A Minibinder for Leptospira Adenylate Kinase

A surface rich in charged and polar side chains is difficult to bind, because each group that gives up its water needs a suitable partner in return. The site on adenylate kinase from Leptospira interrogans serogroup Icterohaemorrhagiae serovar Lai posed this problem. Its helices and loops presented arginines, lysines, aspartates and asparagines, with a few leucines, valines and a methionine among them.

Target sequence: MKNIIFMGPPGAGKGTQAKILCERLSIPQISTGDILREAVKNQTAMGIEAKRYMDAGDLVPDSVVIGIIKDRIREADCKNGFLLDGFPRTVEQAEALDTLLKNEGKSIDKAINLQVPDAELLKRLLGRAEIEGRADDNEVTIKNRLDNYNKKTLPLLDFYATRKKLSQVNGVGSLEEVTSLIQKELA

The binder was a protein of 94 residues with three helices.

Starting sequence: MQELMERVAEEYKEPAYKFLMRVYKEFLAQGITDADELHEKLYERFKGFVKEVNKELEKEYPGLSEEEQKELLSFVAVFLGIYFMDFSAEYSLI

Structure prediction before any mutation:
């Protein structure tokens, strides 16, 4: 069973690597935005709860997101594990996730952090913005998101490192080179 | 009714992004760069965007029952909230 957290700054290639890895391990990639959208569409108990918060002008709390993850990981395609992308992003969320998984008789096996130098990320993100027609996403916005990512990710990295679950992976290289490094950490 | 609500919510995805990016850049120009402060201030402005969308939807679908109207507005508001959260995550504000 491979229960994986994917971490890395914007532009590190997380999405591409997550897709490749999930295909090779036969596990689903779980995006919290996607499962929240599905819960709302399907009017699940957690989807109805999310609607209540939004109708009151509030953001969806972590407890609702955790509940949606709980329902998702019980589905048959998660029997060999899953990959979480985009959650947790805080130590509080990581603690809540660990509690949820423990109650399900599970745990996170590995948190993979893709490391790419900021200069390389800036280059990648500027190029991506141009290709995707997002001219508004410029050097100023990109530098701000990288700076904020670096500040916010440190406590989360420490959380998984102190629990001996963090693997730092060089995200620079060909797709196959990076994939091979990730798979080595999961062996 | 479900197909209508999903289509309407999807139509606002790009407008929500454009609104958020414009306001984000306004705050950066004012020297507001902290992720938590940006997230909070963007959300306060985004609540205004949601209210404007609700006004548009109330006018756009006069043939819906009162119950159907409430359901549409609620569904779209939740998806707008999801788009805000997606933006905040993408730009490392959360």
């Amino acid at each position: 069973m491979k229960n994986i957290i994917f971490m890395g700054p914007p532009g590190a290639g997380k999405g591409t690597q997550a897709k490749i890895l999930c295909e090779r391990l036969s596990i689903p990639q779980i995006s919290t935005g996607d499962i929240l959208r599905e819960a709302v569409k399907n009017q699940t108990a957690m989807g109805i709860e999310a609607k209540r918060y939004m109708d009151a002008g509030d953001l969806v709390p972590d407890s609702v997101v955790i509940g949606i993850i709980k329902d998702r990981i019980r589905e048959a395609d998660c029997k060999n594990g899953f990959l979480l992308d985009g959650f947790p992003r805080t130590v509080e969320q990581a603690e809540a996730l660990d509690t949820l998984l423990k109650n399900e008789g599970k745990s996170i096996d590995k948190a993979i952090n893709l490391q790419v130098p900021d200069a390389e990320l800036l280059k990648r993100l500027l190029g991506r913005a141009e290709i995707e027609g997002r001219a508004d996403d410029n050097e100023v916005t990109i530098k701000n998101r990288l700076d904020n990512y670096n500040k916010k990710t440190l406590p989360l990295l420490d959380f998984y490192a102190t629990r001996k679950k963090l693997s730092q992976v060089n995200g620079v290289g060909s797709l196959e080179e990076v994939t091979s490094l990730i798979q080595k950490e999961l062996a | 009714m479900q197909e209508l609500m999903e289509r309407v919510a999807e139509e606002y995805k790009e407008p929500a992004y454009k609104f958020l990016m414009r306001v984000y850049k306004e705050f950066l120009a004012q020297g507001i760069t902290d992720a938590d402060e940006l997230h909070e201030k963007l959300y306060e402005r985004f609540k205004g965007f949601v209210k404007e969308v609700n006004k548009e939807l109330e006018k756009e679908y006069p043939g819906l029952s009162e119950e159907e109207q409430k359901e549409l507005l609620s569904f779209v508001a939740v998806f707008l909230g999801i788009y805000f959260m997606d933006f905040s995550a993408e730009y490392s504000l959360i």

All structures and binding effects described here, however reasonable, were computed predictions and not measurements. Each step made one or more substitutions in the best binder so far, called the parent, and was judged against it.

Step 1. Phenylalanine in place of His39, in the binder's second helix, left predicted affinity about the same. The histidine had only grazed the target's Leu59, whereas the phenyl ring packed against it. A nonpolar ring is a natural partner for leucine, but the closer contact brought no evident advantage, and the parent was kept.

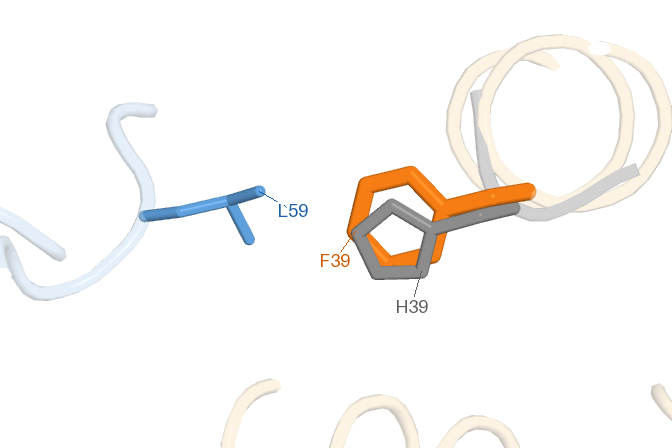
Phenylalanine in place of His39 beside the target's Leu59, with the old side chain gray, the new one orange and the target residue blue. Each close-up shows one of several predicted models, with close polar atoms joined by dashes; the text goes by what most predictions agree on, which may be fewer bonds.

Step 2. With methionine in place of Ala35, also in the second helix, computed binding went down. Alanine had rested against the target's Asn148 and Lys152, and methionine reached Lys151 as well. Elsewhere, the binder's Met85 gained contact with the target's Leu36, but the backbone of binder Thr33 lost its hydrogen bond to Asn148. The longer side chain may have disturbed the close approach that this bond needed. Alanine was retained.

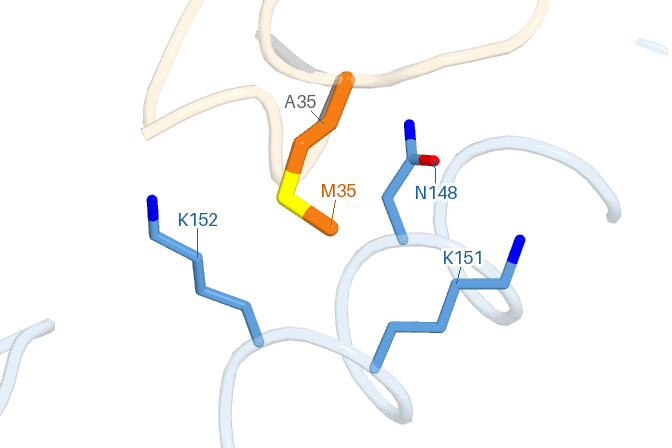
Methionine in place of Ala35, with the target's Asn148, Lys151 and Lys152.

Step 3. Alanine in place of Leu93, in the binder's terminal loop, was predicted to be harmless. Leucine had made only glancing contact with the target's Asn144, Asn148 and Lys152, while alanine settled against Asn148, Tyr149 and Lys152. The binder's Tyr43 gained hydrogen bonds to the target backbone at Asp58 and Leu59, but its Tyr24 lost one at Thr141. Gains and losses may have cancelled, and the substitution was not carried forward.

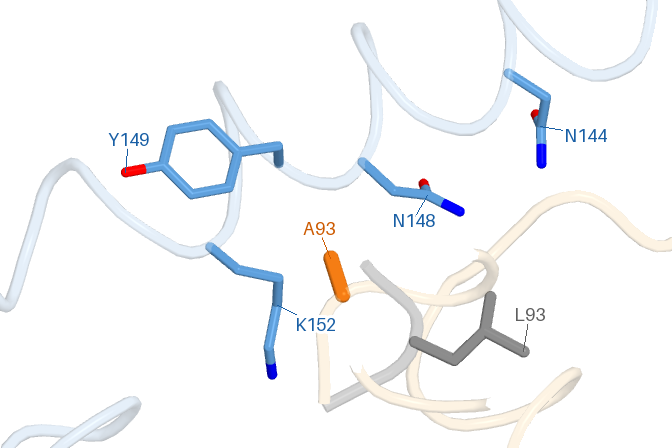
Alanine in place of Leu93, with the target's Asn144, Asn148, Tyr149 and Lys152.

Step 4. Computed binding held steady with tyrosine in place of Phe84, in the third helix. Either ring lay against the target's Leu59, and the added hydroxyl found no hydrogen bond across the interface. The shared aromatic ring apparently sufficed for this contact, and the parent stayed as it was.

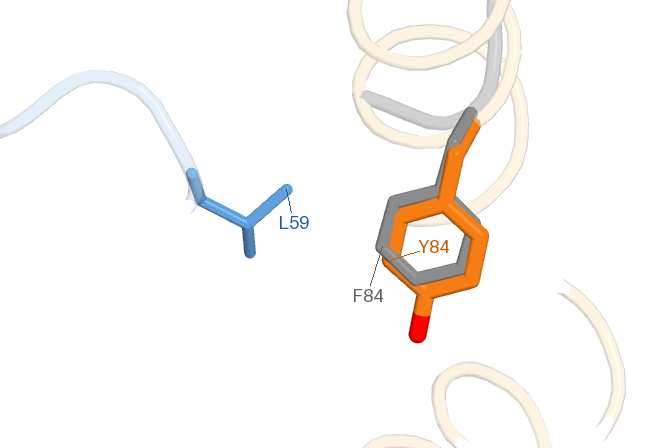
Tyrosine in place of Phe84, beside the target's Leu59.

Step 5. Asparagine in place of His39 made no appreciable difference to predicted affinity. Like histidine, the small amide only brushed the target's Leu59, although binder Met85 picked up contact with target Leu36. Since histidine, phenylalanine and asparagine all served about equally, this position seemed to contribute little. Histidine remained.

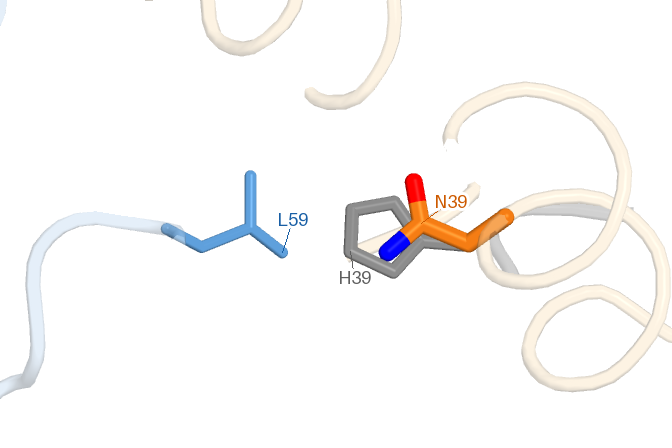
Asparagine in place of His39, beside the target's Leu59.

Step 6. Predicted affinity was lower with isoleucine in place of Ala35. The branched side chain added the target's Lys151 to the existing contacts with Asn148 and Lys152. The backbone of binder Tyr91 gained a hydrogen bond to Asn148, but bonds from binder Thr33 to target Asn144 and from binder Tyr24 to target Thr141 disappeared, as did the packing of binder Leu28 against target Val140. As with methionine, extra bulk appeared to unsettle neighbouring contacts, and the variant was set aside.

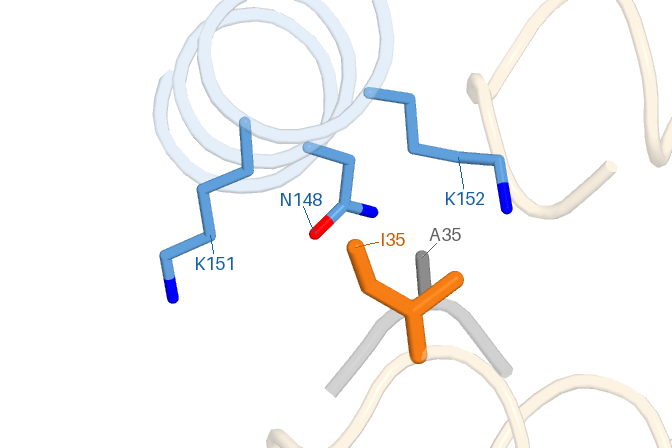
Isoleucine in place of Ala35, with the target's Asn148, Lys151 and Lys152.

Step 7. Phenylalanine in place of Tyr17, in the first helix, was predicted to be neutral. The ring lay against the target's Arg134 with or without its hydroxyl, which suggested that this group was dispensable. Some other contacts were exchanged: the target's Lys51, for example, gained a hydrogen bond from binder Ser74 and lost contact with binder Val78. The parent was unchanged.

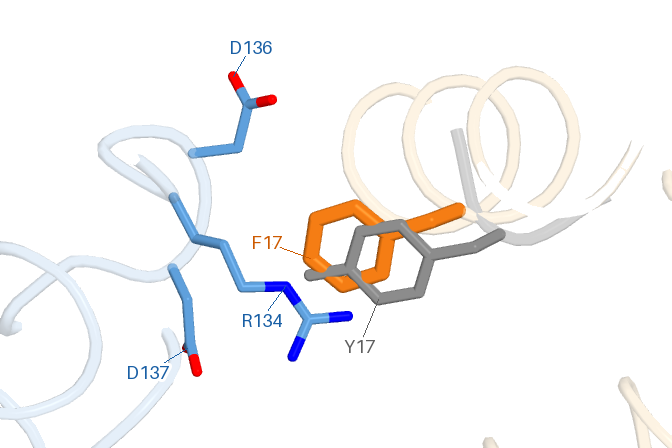
Phenylalanine in place of Tyr17, with the target's Arg134, Asp136 and Asp137.

Step 8. Tyrosine in place of Ala35, threonine in place of both Glu71 and Ser74, and isoleucine in place of Phe75 together sent computed binding sharply down. Tyr35 kept contact with the target's Asn148 and Lys152 and added a backbone hydrogen bond to Asn148, but binder Asp36 lost its salt bridge to Lys152. In the third helix, Thr74 failed to keep serine's hydrogen bond to target Asp55, and Ile75 lost the packing that the phenyl ring had made against target Val40 and Lys41. Position 71 gave up only a faint contact. Several of these losses could have mattered, and no single substitution could be blamed. None was kept.

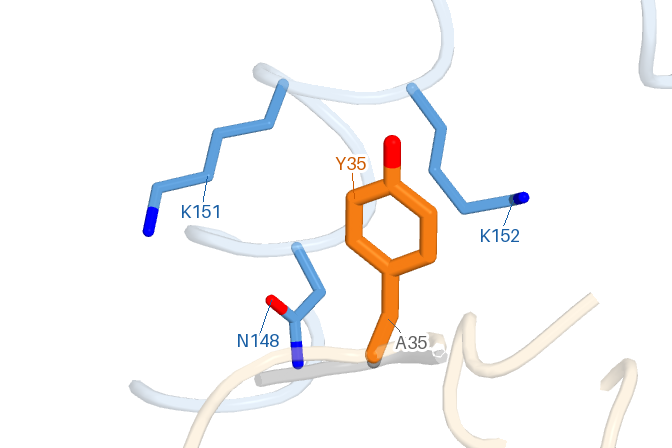
Tyrosine in place of Ala35, with the target's Asn148, Lys151 and Lys152.

Step 9. With valine in place of Leu93, predicted affinity was essentially unchanged. Valine only skimmed the target's Asn148, remaining as loosely engaged as leucine had been. Binder Tyr17 gained a hydrogen bond to target Asp136, while other first-helix residues lost some packing. Position 93 thus seemed tolerant of smaller nonpolar side chains, and leucine stayed.

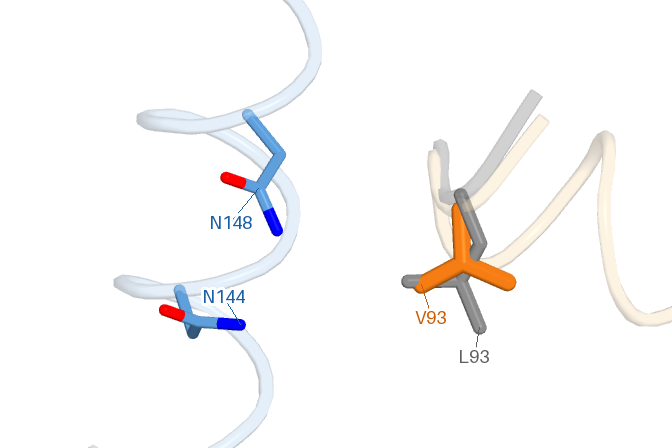
Valine in place of Leu93, with the target's Asn144 and Asn148.

Step 10. Aspartate in place of Leu93 was predicted to be harmful. Where leucine had hardly engaged the target, aspartate packed against its Tyr149 and formed a hydrogen bond to that residue's backbone. The first helix lost the same packing as in the valine variant, so the contacts did not readily explain the decline. One possible cause was the cost of partly removing a carboxylate from water, which alanine and valine did not incur. The parent was retained.

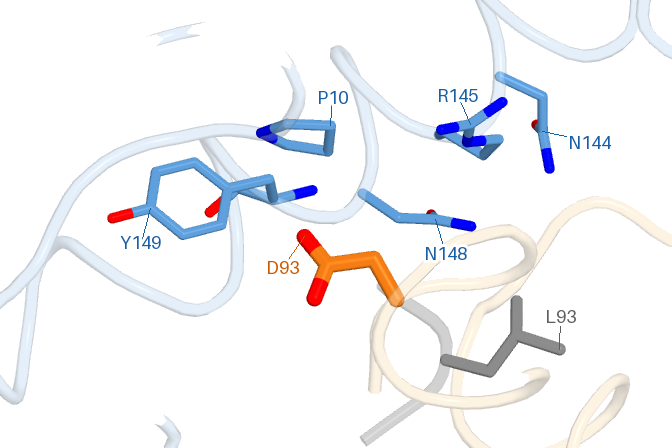
Aspartate in place of Leu93, with the target's Pro10, Asn144, Arg145, Asn148 and Tyr149.

Step 11. Leucine in place of Ala35, arginine in place of Glu90, and tryptophan in place of both Tyr91 and Leu93 gave a much lower predicted affinity. The charge reversal at position 90 came with the loss of a salt bridge to target Arg134 and a backbone hydrogen bond to target Arg145. Trp91 still leaned on Arg145 but lacked tyrosine's hydrogen bond and packing with target Asp137. Leu35 kept alanine's partners, and Trp93 scarcely reached the target's Arg89. The binder as a whole shifted, perhaps from added bulk combined with a positive charge near target arginines. The whole set was discarded.

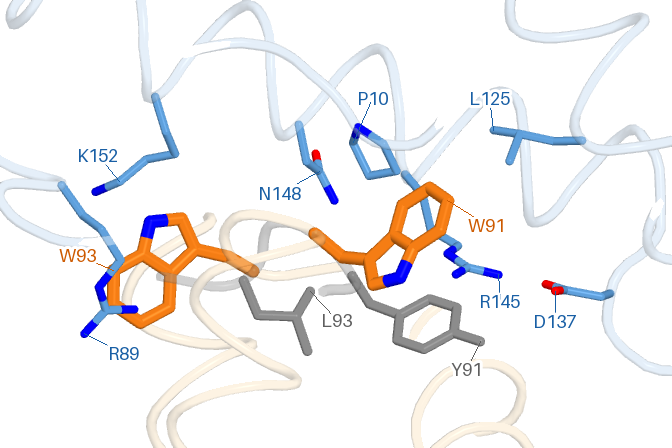
Tryptophan in place of both Leu93 and Tyr91, with target residues including Arg89, Asp137, Arg145 and Asn148.

Step 12. With histidine in place of both Tyr43 and Phe46, alanine in place of Val78, and glutamine in place of Ile94, computed binding went up. His43 preserved tyrosine's hydrogen bond to the target backbone at Gly57 and its contact with Leu59, and added packing against Asp58. Ala78 touched only Met54 of the target, where valine had also met Val40 and Lys51. Position 46 still had no persistent contact, and position 94 remained marginal. Elsewhere, binder Met85 met target Leu36, and the backbone of binder Ala89 formed a hydrogen bond with target Arg89. Smaller side chains may have let the helices seat better, although no substitution was tested alone. This variant became the parent, with all four carried forward.

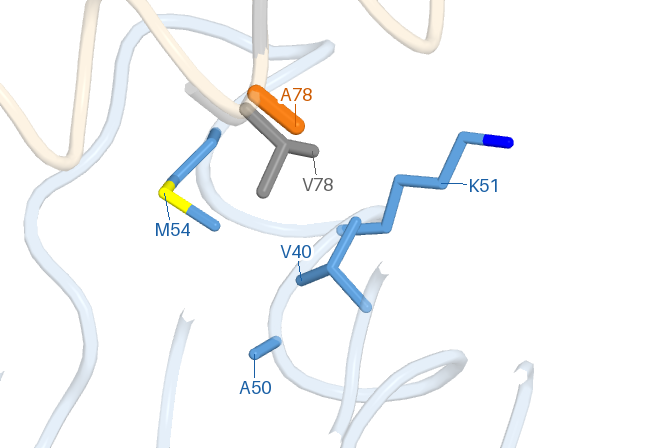
Alanine in place of Val78, with the target's Val40, Ala50, Lys51 and Met54.

Step 13. Serine in place of Glu6, phenylalanine in place of Tyr24, valine in place of Asp86, and arginine in place of Ala89 were jointly predicted to be very harmful. The variant could not be placed reliably on the target, so its contacts were unknown. In the parent, Glu6 had lain against target Lys41, Tyr24 had made hydrogen bonds to target Thr141 and Asn144, and Asp86 had paired with target Arg37. Removing the hydroxyl and the salt bridge, while putting an arginine where alanine had bonded to the target's own Arg89, plausibly combined lost attraction with repulsion. The parent stood.

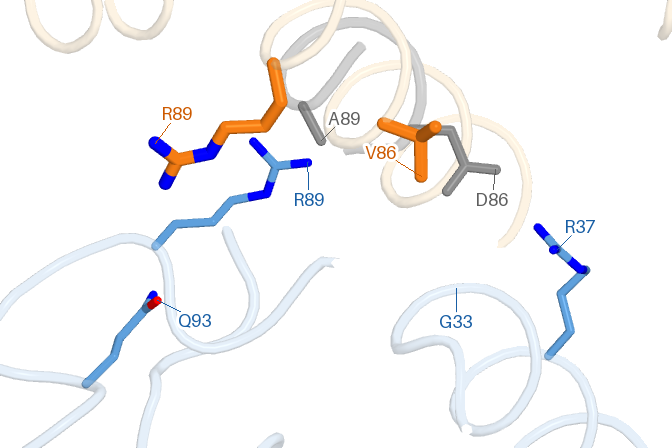
Arginine in place of Ala89 and valine in place of Asp86, laid onto the parent's pose, with the target's Gly33, Arg37, Arg89 and Gln93.

Step 14. Arginine in place of Lys13, in the first helix, left computed binding about level. Lysine had made no lasting contact, while arginine brought its positive charge near the target's Arg37. Any repulsion was apparently small, perhaps because water screened it. Lysine was kept.

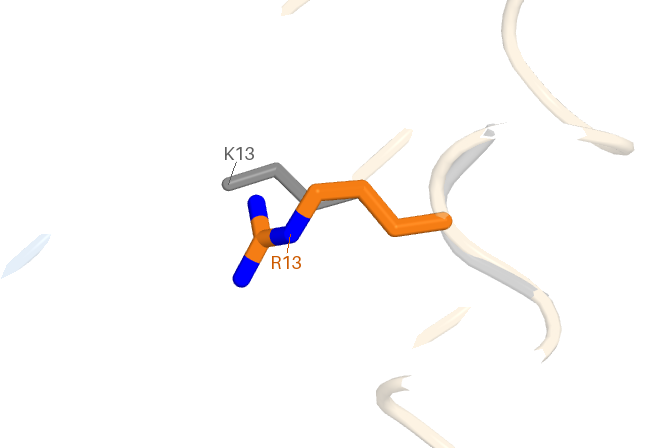
Arginine in place of Lys13, with no target residue near enough to be drawn.

Step 15. Predicted affinity was higher with glutamate in place of Asp86, in the third helix. Both acids formed a salt bridge with the target's Arg37, and binder Ala89 now also packed against target Arg89. Glutamate carries the same charge on a chain longer by one methylene, and the extra reach may have allowed a more comfortable ion pair. The substitution was carried forward in a new parent.

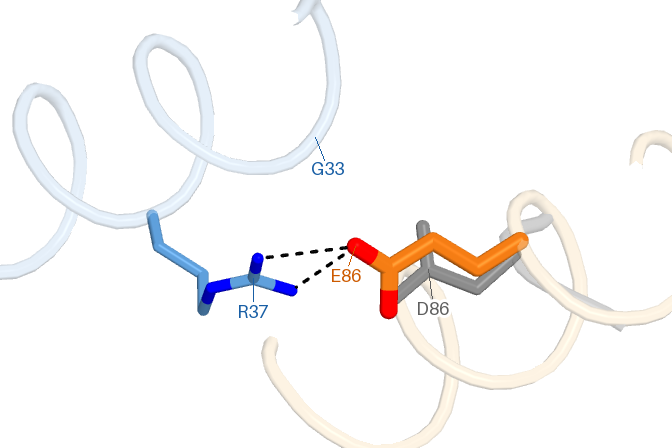
Glutamate in place of Asp86, with the target's Gly33 and Arg37.

Step 16. With isoleucine in place of Phe75, aspartate in place of Glu86, tryptophan in place of Glu90, and histidine in place of Tyr91, computed binding went far down. No dependable arrangement of the complex emerged. In the parent, Phe75 had covered target Val40 and Lys41, the backbone of Glu90 had bonded to target Arg145, and Tyr91 had engaged both Asp137 and Arg145. The return to aspartate reversed the preceding improvement, but the share of each substitution in the loss could not be separated. None was adopted.

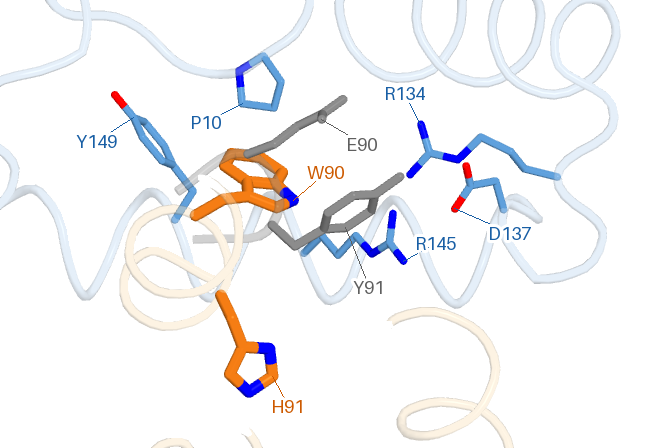
Tryptophan in place of Glu90 and histidine in place of Tyr91, with the target's Pro10, Arg134, Asp137, Arg145 and Tyr149.

The best design was the product of step 15, which differed from the start by His43, His46, Ala78, Glu86 and Gln94. Its predicted affinity was much higher than that of the starting binder, and its interface was modelled with confidence.

Final sequence: MQELMERVAEEYKEPAYKFLMRVYKEFLAQGITDADELHEKLHERHKGFVKEVNKELEKEYPGLSEEEQKELLSFVAAFLGIYFMEFSAEYSLQ

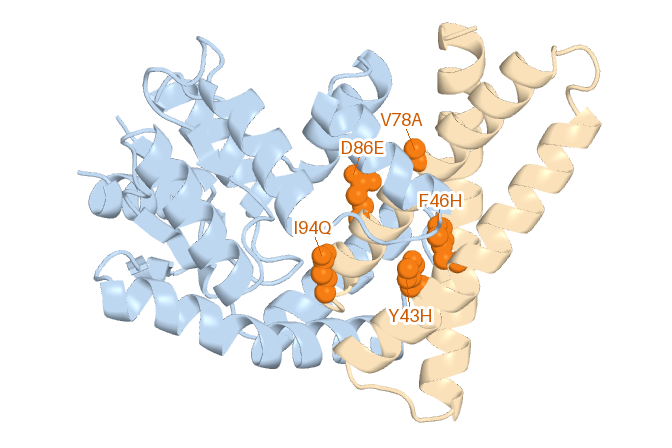
The final complex, with the target pale blue, the binder pale orange and the side chains that differ from the start as orange spheres.

Overall, the predictions favored nonpolar packing bordered by matched charges and hydrogen bonds. The binder's Phe75, Phe79, Ile82, Phe84 and Met85 covered the target surface around Leu36, Val40, Met54, Leu59 and Val60. Binder acids at positions 36 and 86 paired with target Lys152 and Arg37, with glutamate preferred at 86, while binder Lys18 and Lys25 paired with target Asp136. The binder's Tyr24, Thr33, Tyr91 and Ser92 supplied hydrogen bonds along the target stretch from Asp137 to Asn148. Most of these roles rested on modelled contacts and were not tested singly, and His43 and Ala78 were favored only as part of a group.

The predictions tolerated some variety at binder positions 13, 17, 39 and 84, and smaller nonpolar residues at 93. They favored keeping alanine at 35 and avoiding aspartate at 93. They ran most strongly against combined substitutions that included removing the ring at 75, replacing Glu90 and Tyr91, or giving up the Tyr24 hydroxyl along with the acid that faced the target's Arg37.